The target was the integrase SAM-like N-terminal domain-containing protein from Bacteria candidate phyla.

Target sequence: MSGIMAKLMMQFKQELLLRGYSEKKVERYCIYLGLFFLWCHGSMEMFNQQMFREFLANMKNKGRSLYKIRQYRQIFRFFCLYVLRK

Starting antibody Fv, numbered sequentially along each chain: VH: QVHLVQSGSELKKPGASVKVSCKASGYPIAYLSIKWVRQAPGQGLEWMGWIDNDGVEPAYAQGFTGRFVFSLDTSVDTAFLEISSLKTEDTGIYYCATSDDPYSSYYSDLDEYPTVWGRGTLVTVSS VL: QSVLTQPPSASGTPGQSVNISCSGSSSNIGLLSVYWYQQLPGTAPKLLIYRNNNRASGVPDRFSGSKSDTSASLAISGLRSEDEADYYCATIDVFLGEWLFGGGTKLTVL

Here is the predicted structure of the unmutated complex.
């Protein structure tokens, strides 16, 4: 499980770098995707749109800023589009 | 330009409680993310977790999810660390630290690294 | 992977170069940036290097950082007596969702 996650995270990092994202933003995005993977217990079966909506709902209930929530949405969309190719 | 001023040394007995303060100046604490770091005598640094004004609960590192409570009082720009049911192994220096980046609590989460440190508060727990 | 391993000590003479290693894993150093902190005796830690190889403000250019694969290194050239301190690497582990410190390296300048 961790080996698969590490490979996907490295691919995600490379896709961001290819598109000219800054070092700071690349690192932030990798960390934030990692937090969502932890939410999913490292299971790709649990990595889906419904689980992501629950993750965001939890963040909203905790009062996290709209800026942070928007970043997680961008991260999830990017990962699905460019890494998972969905 | 952010400065963190920590409260003075504490000498406590096992079973007591202690509350360490960390006052921010130069920038309102409401916009900062405060990290707590422990250093036992002669030992290395340990991340305890962090707290900011951008959520309803702090984040605690593994091993610090019980007797350790972080809080903020934005009216006096002060972060607090409270340790209950003190044990002798709680003896150490407790640092608060933050990024000097404006609005770090709004823009950042786990990804913020400390650039400004308090001088530390020595807590001694002995019978 | 939940531990960043540093040598417990290092030494050199004034003018020499030393390297302090930090060994991690694919879930931390292999993926994310490494940070280095200096702690002079009796003082709070101070940031030296951020994001692998960037010097913090006021840090002399004789301090440099690098990483390769799952390890990082802090290089100090032209050693001076004031460099005698403890040095810590730090990074985030994505499996833990937490910051990690290395165990620290005590540098002695002889």
């Amino acid at each position: 499980m961790s080996g698969i996650m590490a490979k996907l995270m490295m691919q995600f990092k490379q896709e961001l770098l290819l598109r000219g994202y800054s070092e700071k933003k690349v690192e932030r995005y990798c960390i934030y995707l990692g937090l969502f993977f932890l939410w999913c217990h490292g299971s790709m079966e649990m990595f889906n749109q419904q689980m992501f909506r629950e993750f965001l709902a939890n963040m909203k209930n905790k009062g996290r800023s709209l800026y942070k929530i928007r970043q997680y949405r961008q991260i999830f969309r990017f990962f699905c589009l460019y890494v998972l190719r969905k | 330009q952010v400065h963190l001023v920590q409260s003075g040394s504490e000498l406590k007995k096992p079973g007591a409680s202690v509350k360490v303060s960390c006052k921010a100046s130069g920038y309102p604490i409401a916009y900062l993310s405060i990290k707590w770091v422990r250093q036992a005598p002669g030992q290395g640094l340990e991340w305890m977790g962090w707290i900011d004004n951008d959520g309803v609960e702090p984040a605690y590192a593994q091993g610090f999810t019980g007797r350790f409570v972080f809080s903020l009082d934005t009216s006096v720009d002060t972060a607090f660390l409270e340790i209950s049911s003190l044990k002798t192994e709680d003896t150490g220096i407790y640092y608060c630290a933050t990024s000097d980046d404006p609005y770090s609590s709004y823009y950042s989460d786990l990804d913020e690294y400390p650039t400004v440190w308090g001088r530390g508060t020595l807590v001694t727990v002995s019978s | 992977q939940s531990v960043l391993t540093q040598p417990p000590s290092a030494s050199g003479t004034p003018g020499q170069s030393v390297n302090i290693s930090c060994s991690g894993s694919s879930s931390n150093i292999g993926l994310l940036s490494v940070y280095w902190y200096q702690q002079l005796p009796g003082t709070a830690p101070k940031l030296l290097i951020y994001r692998n190889n960037n010097r913090a403000s006021g840090v002399p250019d004789r301090f440099s950082g690098s990483k390769s694969d799952t390890s990082a290194s802090l290089a100090i050239s032209g050693l001076r007596s004031e460099d005698e301190a403890d040095y810590y690497c730090a990074t985030i582990d994505v499996f833990l969702g937490e910051w990690l410190f290395g165990g620290g390296t005590k540098l002695t300048v002889l």

All structures and binding effects here were computed predictions, not measurements.

The first variant, heavy-chain Tyr106Ser in CDR-H3, ranked about level with the starting design and was not kept. The tyrosine had rested against target Ser65 and Tyr67, with a backbone hydrogen bond to Ser65, whereas serine only grazed Tyr67 and Lys68. The ring therefore seemed dispensable despite its contacts.

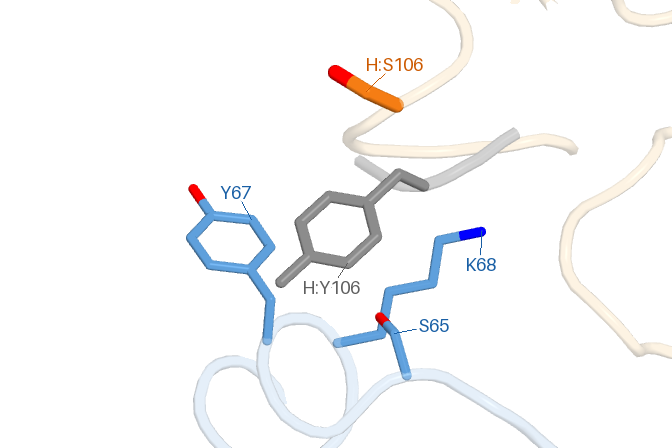
Heavy-chain Tyr106Ser near target Ser65, Tyr67 and Lys68, with the old side chain gray, the new one orange and target residues blue. Each close-up shows one of several predicted models, with close polar atoms joined by dashes; the text follows the consensus of the predictions, so the two can differ.

Light-chain Asn52Ser, in CDR-L2, strengthened the modelled interaction and gave the best design so far. Neither asparagine nor the smaller serine touched the target consistently, so the contacts did not explain the gain.

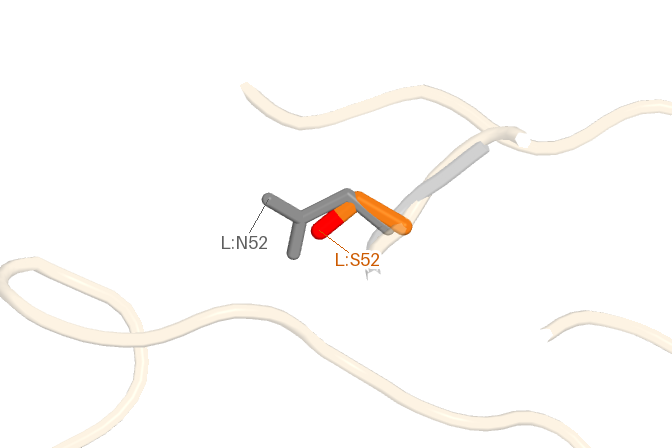
Light-chain Asn52Ser, with no target residue close enough to draw.

Heavy-chain Tyr103Val, in CDR-H3, ranked worse and was dropped. Neither side chain had a lasting target contact, but elsewhere heavy-chain Asp54 lost its hydrogen bonds to target Arg64 and Ser65. The cost may have been indirect, arising from a shift in how the loops sat.

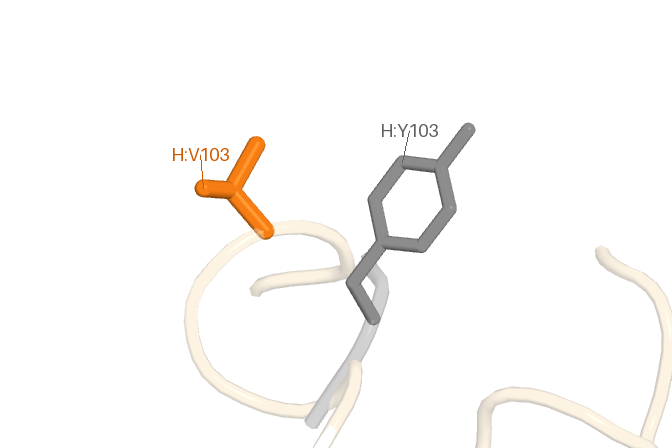
Heavy-chain Tyr103Val, with the old binder overlaid on the new pose and no target residue in range.

With heavy-chain Glu57Asp in CDR-H2, the design ranked better, and the substitution was carried forward. Both acids formed a salt bridge with target Lys62, but aspartate also packed against it, while heavy-chain Val56 ceased to. The shorter side chain may have fitted the lysine more snugly while preserving the charge pair.

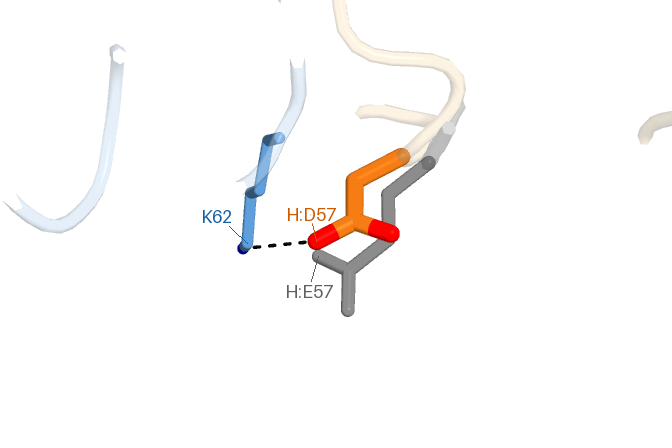
Heavy-chain Glu57Asp beside target Lys62.

Heavy-chain Asp111Tyr + light-chain Ser26Ile was expected to help, and this variant became the best design so far. In CDR-H3, aspartate had made a salt bridge with target Arg28 and a hydrogen bond to Tyr32. Tyrosine gave these up and lay against target Arg28 and Ile31. In CDR-L1, isoleucine reached target Ala6 and Met10, where serine had found no regular partner.

Light-chain Phe95 also gained contact with target Ser2 and Phe37, while heavy-chain Asp52 and Asp57 lost salt bridges to target Lys68 and Lys62. Added nonpolar packing plausibly outweighed the polar losses, but neither substitution was tested alone, so neither could take the credit.

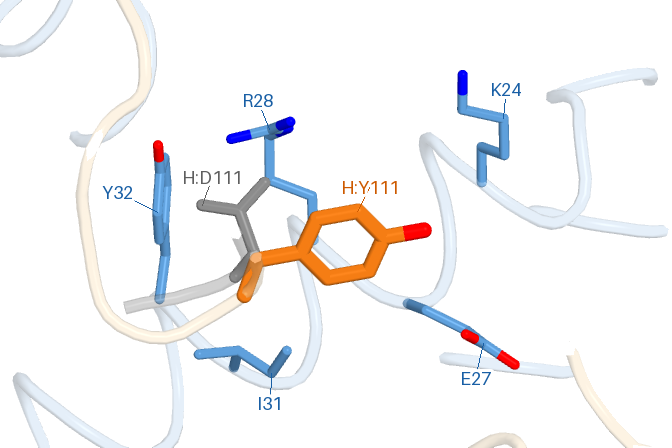
Heavy-chain Asp111Tyr among target Lys24, Glu27, Arg28, Ile31 and Tyr32.

Heavy-chain Tyr107Met left the modelled interaction essentially unchanged and was not adopted. Methionine lay against target Arg28 and Tyr67 just as tyrosine had, suggesting that a flexible nonpolar chain could stand in for the ring at this CDR-H3 position.

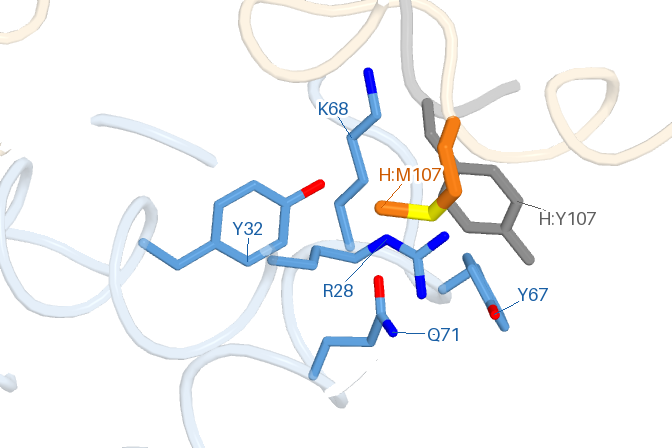
Heavy-chain Tyr107Met with target Arg28, Tyr32, Tyr67, Lys68 and Gln71.

Heavy-chain Tyr103Val was tried again on the updated design, ranked about the same and was left out. The position still made no persistent target contact. Since the same substitution had ranked worse earlier, its effect appeared to depend on the surrounding sequence.

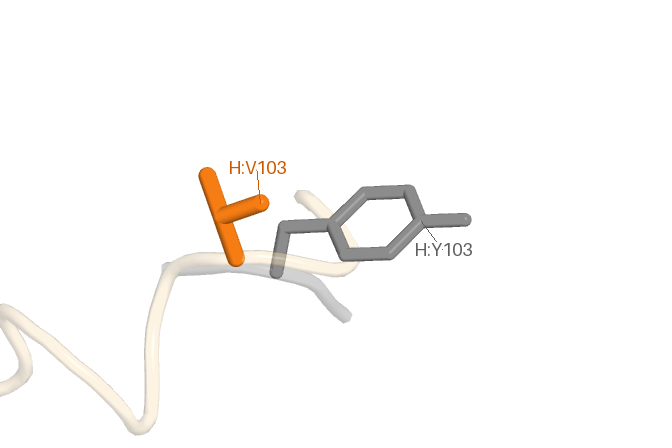
Heavy-chain Tyr103Val, with no target residue near enough to show.

Light-chain Val94Ile, in CDR-L3, weakened the modelled interaction and was rejected. Isoleucine kept valine's contacts with target Met9 and Ile31 and added Cys30. However, light-chain Ile26 came away from target Ala6 and Met10, and light-chain Leu31 stopped packing against target Lys13. The extra bulk may have nudged CDR-L1 off its patch, costing more than the local contact gained.

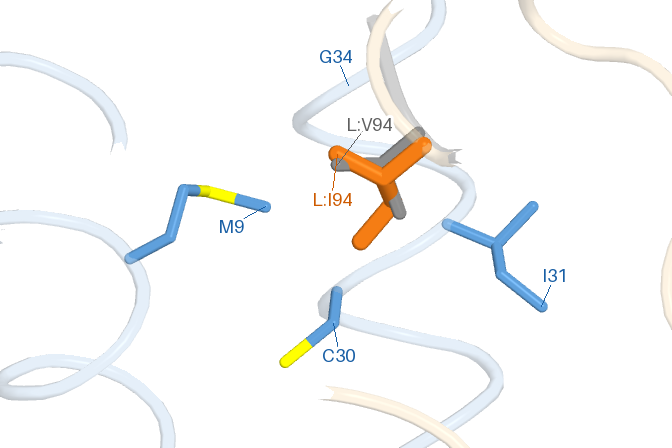
Light-chain Val94Ile facing target Met9, Cys30, Ile31 and Gly34.

Combining heavy-chain Tyr103Val + Tyr106Ser made no clear difference to the ranking, and neither was retained. Valine brushed target Lys24, while serine lost the tyrosine's faint contact with target Lys68. Both rings seemed peripheral in this design.

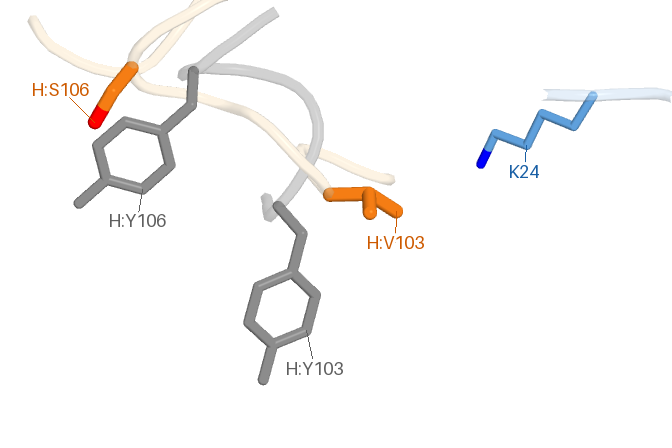
Heavy-chain Tyr103Val + Tyr106Ser, shown with target Lys24.

Heavy-chain Ser105Gly was expected neither to help nor to hurt, so serine stayed. Neither residue engaged the target steadily, and any flexibility that glycine added to CDR-H3 brought no evident benefit.

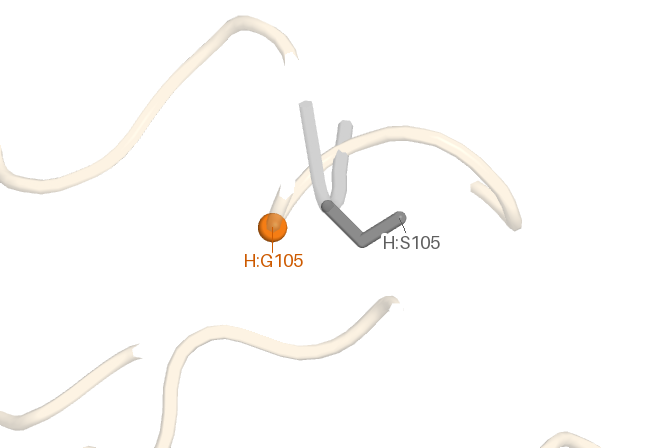
Heavy-chain Ser105Gly, with no target residue within drawing distance.

The CDR-L3 pair, light-chain Phe95Leu + Glu98Arg, ranked alongside the best design so far without replacing it. Leucine kept contact with target Ser2, Met5 and Phe37 but not Ala6. Light-chain position 98 had no regular target partner with either charge, which may be why the reversal was tolerated.

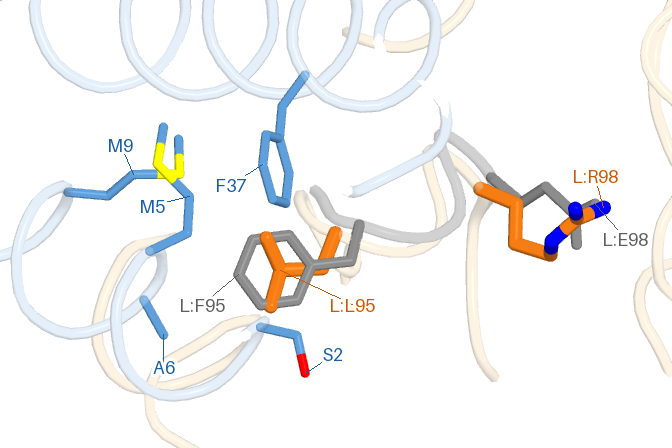
Light-chain Phe95Leu + Glu98Arg with target Ser2, Met5, Ala6, Met9 and Phe37.

After light-chain Arg51Thr in CDR-L2, the modelled interaction was about as strong as before, and arginine was retained. Arginine had packed against target Lys24, bringing like charges together. Threonine removed both the packing and the likely repulsion, effects that may have cancelled.

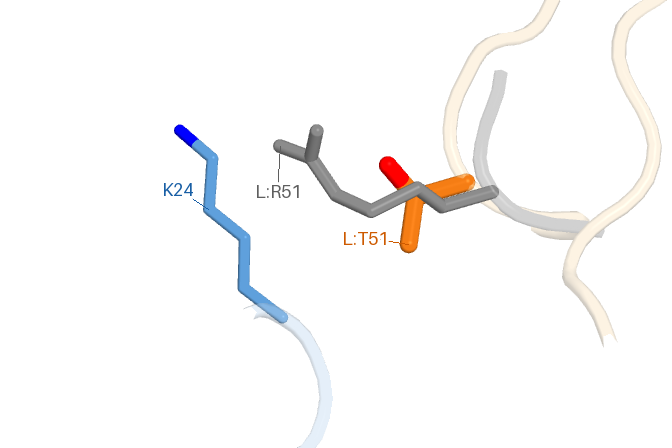
Light-chain Arg51Thr near target Lys24.

Heavy-chain Leu110Tyr, in CDR-H3, was expected to hurt and was discarded. Leucine had sat against target Ile31, whereas tyrosine met Leu35 instead. Light-chain Leu31 and Phe95 also lost their packing with target Lys13 and Phe37, respectively. The larger, more polar ring probably disturbed the nonpolar fit, and new salt bridges elsewhere did not make up for it.

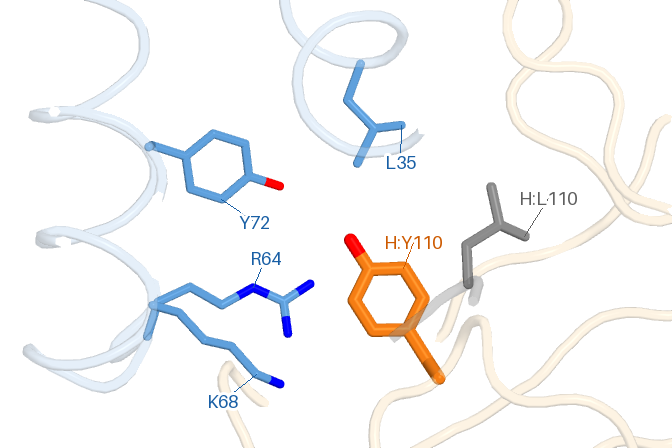
Heavy-chain Leu110Tyr, with the old binder overlaid on the new pose, near target Leu35, Arg64, Lys68 and Tyr72.

On its own, light-chain Phe95Leu ranked about the same and was not taken up. Phenylalanine had spanned target Ser2, Met5, Ala6 and Phe37, while leucine held only Met5. The broader coverage seemed unnecessary, although new heavy-chain contacts with target Lys62 and Arg64 may have offset its loss.

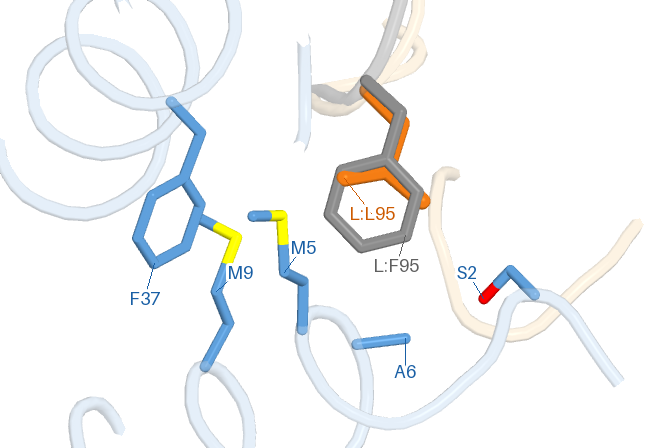
Light-chain Phe95Leu beside target Ser2, Met5, Ala6, Met9 and Phe37.

Heavy-chain Ser104Gly + light-chain Phe95Leu produced no clear change in the modelled interaction, so the best design so far stood. Heavy-chain position 104 lacked a stable target contact before and after, and leucine touched target Met5 and Phe37. Its contacts thus varied between variants while the ranking held.

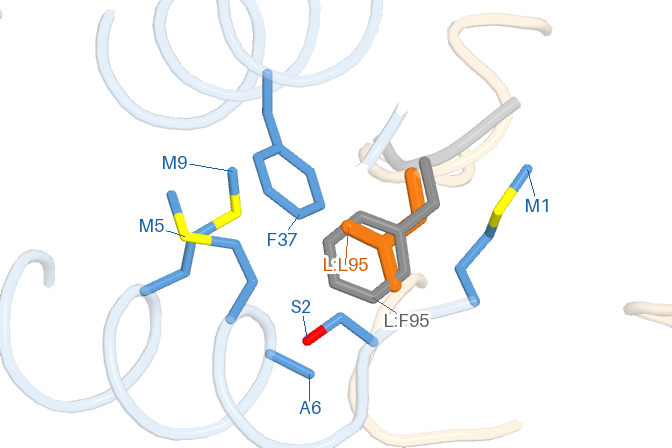
Light-chain Phe95Leu with target Met1, Ser2, Met5, Ala6, Met9 and Phe37.

Light-chain Leu31Ser + Val94Leu ranked far worse and was rejected. The original leucine had lain across target Met9, Met10 and Lys13, with a backbone hydrogen bond to Lys13, and the valine had touched target Met9 and Ile31. The variant could not be placed reliably on the target, so its contacts were unknown. Serine may have removed a hydrophobic anchor, or the new leucine may have crowded its site, but the two effects could not be separated.

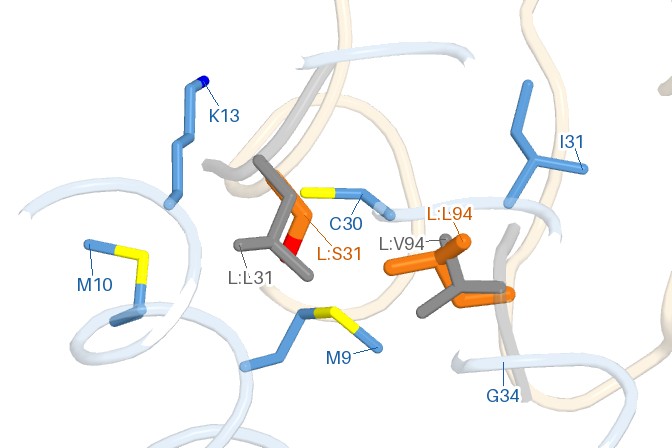
Light-chain Leu31Ser + Val94Leu with target Met9, Met10, Lys13, Cys30, Ile31 and Gly34.

Light-chain Arg51Trp left the ranking about where it was and was not kept. Tryptophan preserved the packing against target Lys24 without the positive charge. Together with the threonine result, this suggested that neither the repulsion nor the packing there mattered much.

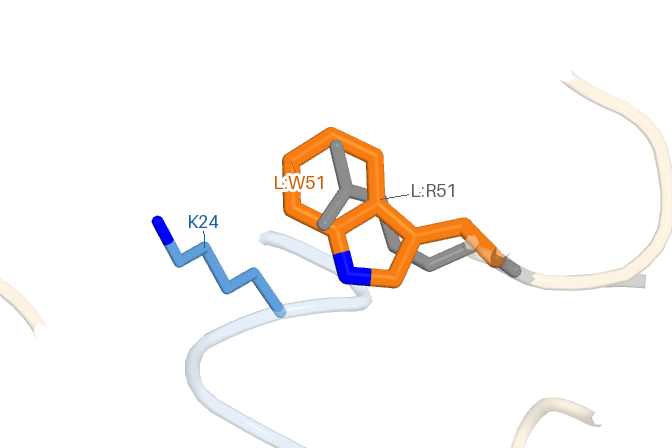
Light-chain Arg51Trp next to target Lys24.

The best design overall carried heavy-chain Glu57Asp + Asp111Tyr and light-chain Ser26Ile + Asn52Ser. It ranked far better than the start, and its interface was predicted with confidence.

Final sequence: VH: QVHLVQSGSELKKPGASVKVSCKASGYPIAYLSIKWVRQAPGQGLEWMGWIDNDGVDPAYAQGFTGRFVFSLDTSVDTAFLEISSLKTEDTGIYYCATSDDPYSSYYSDLYEYPTVWGRGTLVTVSS VL: QSVLTQPPSASGTPGQSVNISCSGSISNIGLLSVYWYQQLPGTAPKLLIYRSNNRASGVPDRFSGSKSDTSASLAISGLRSEDEADYYCATIDVFLGEWLFGGGTKLTVL

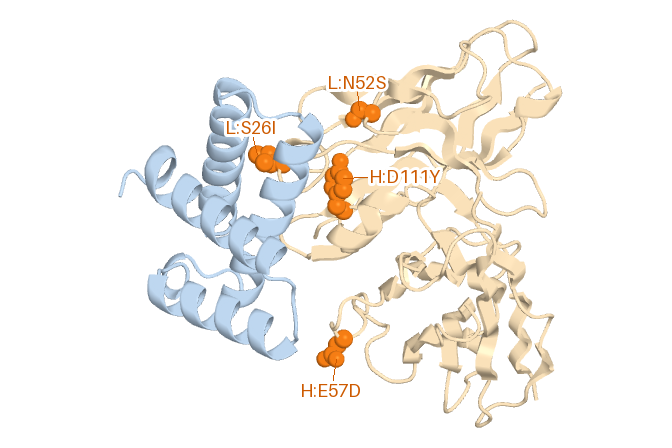
The final complex, with the target pale blue, the binder pale orange and the side chains that differ from the start as orange spheres.

Taken together, the predictions favored nonpolar coverage of the target helices around Met9, Met10 and Ile31. Light-chain Ile26, Leu31, Leu32, Ile92 and Val94 supplied it, along with heavy-chain Leu110 and Tyr111. Light-chain position 95 accepted phenylalanine or leucine, and heavy-chain position 107 tyrosine or methionine.

Polar contacts bordered this patch, though most went untested: heavy-chain Asp54 with target Arg64, heavy-chain Asp109 with target Lys68 and Tyr32, and light-chain Ser33 with target Glu27. The predictions also preferred aspartate at heavy-chain position 57 and serine at light-chain position 52, although neither held a steady contact in the final model.

They argued against enlarging light-chain Val94, placing tyrosine at heavy-chain position 110, or pairing serine at light-chain position 31 with leucine at 94. Changes at heavy-chain positions 103 to 106 and light-chain position 51 offered no predicted gain. The favored binder extended its hydrophobic packing without dislodging the nonpolar contacts it already had.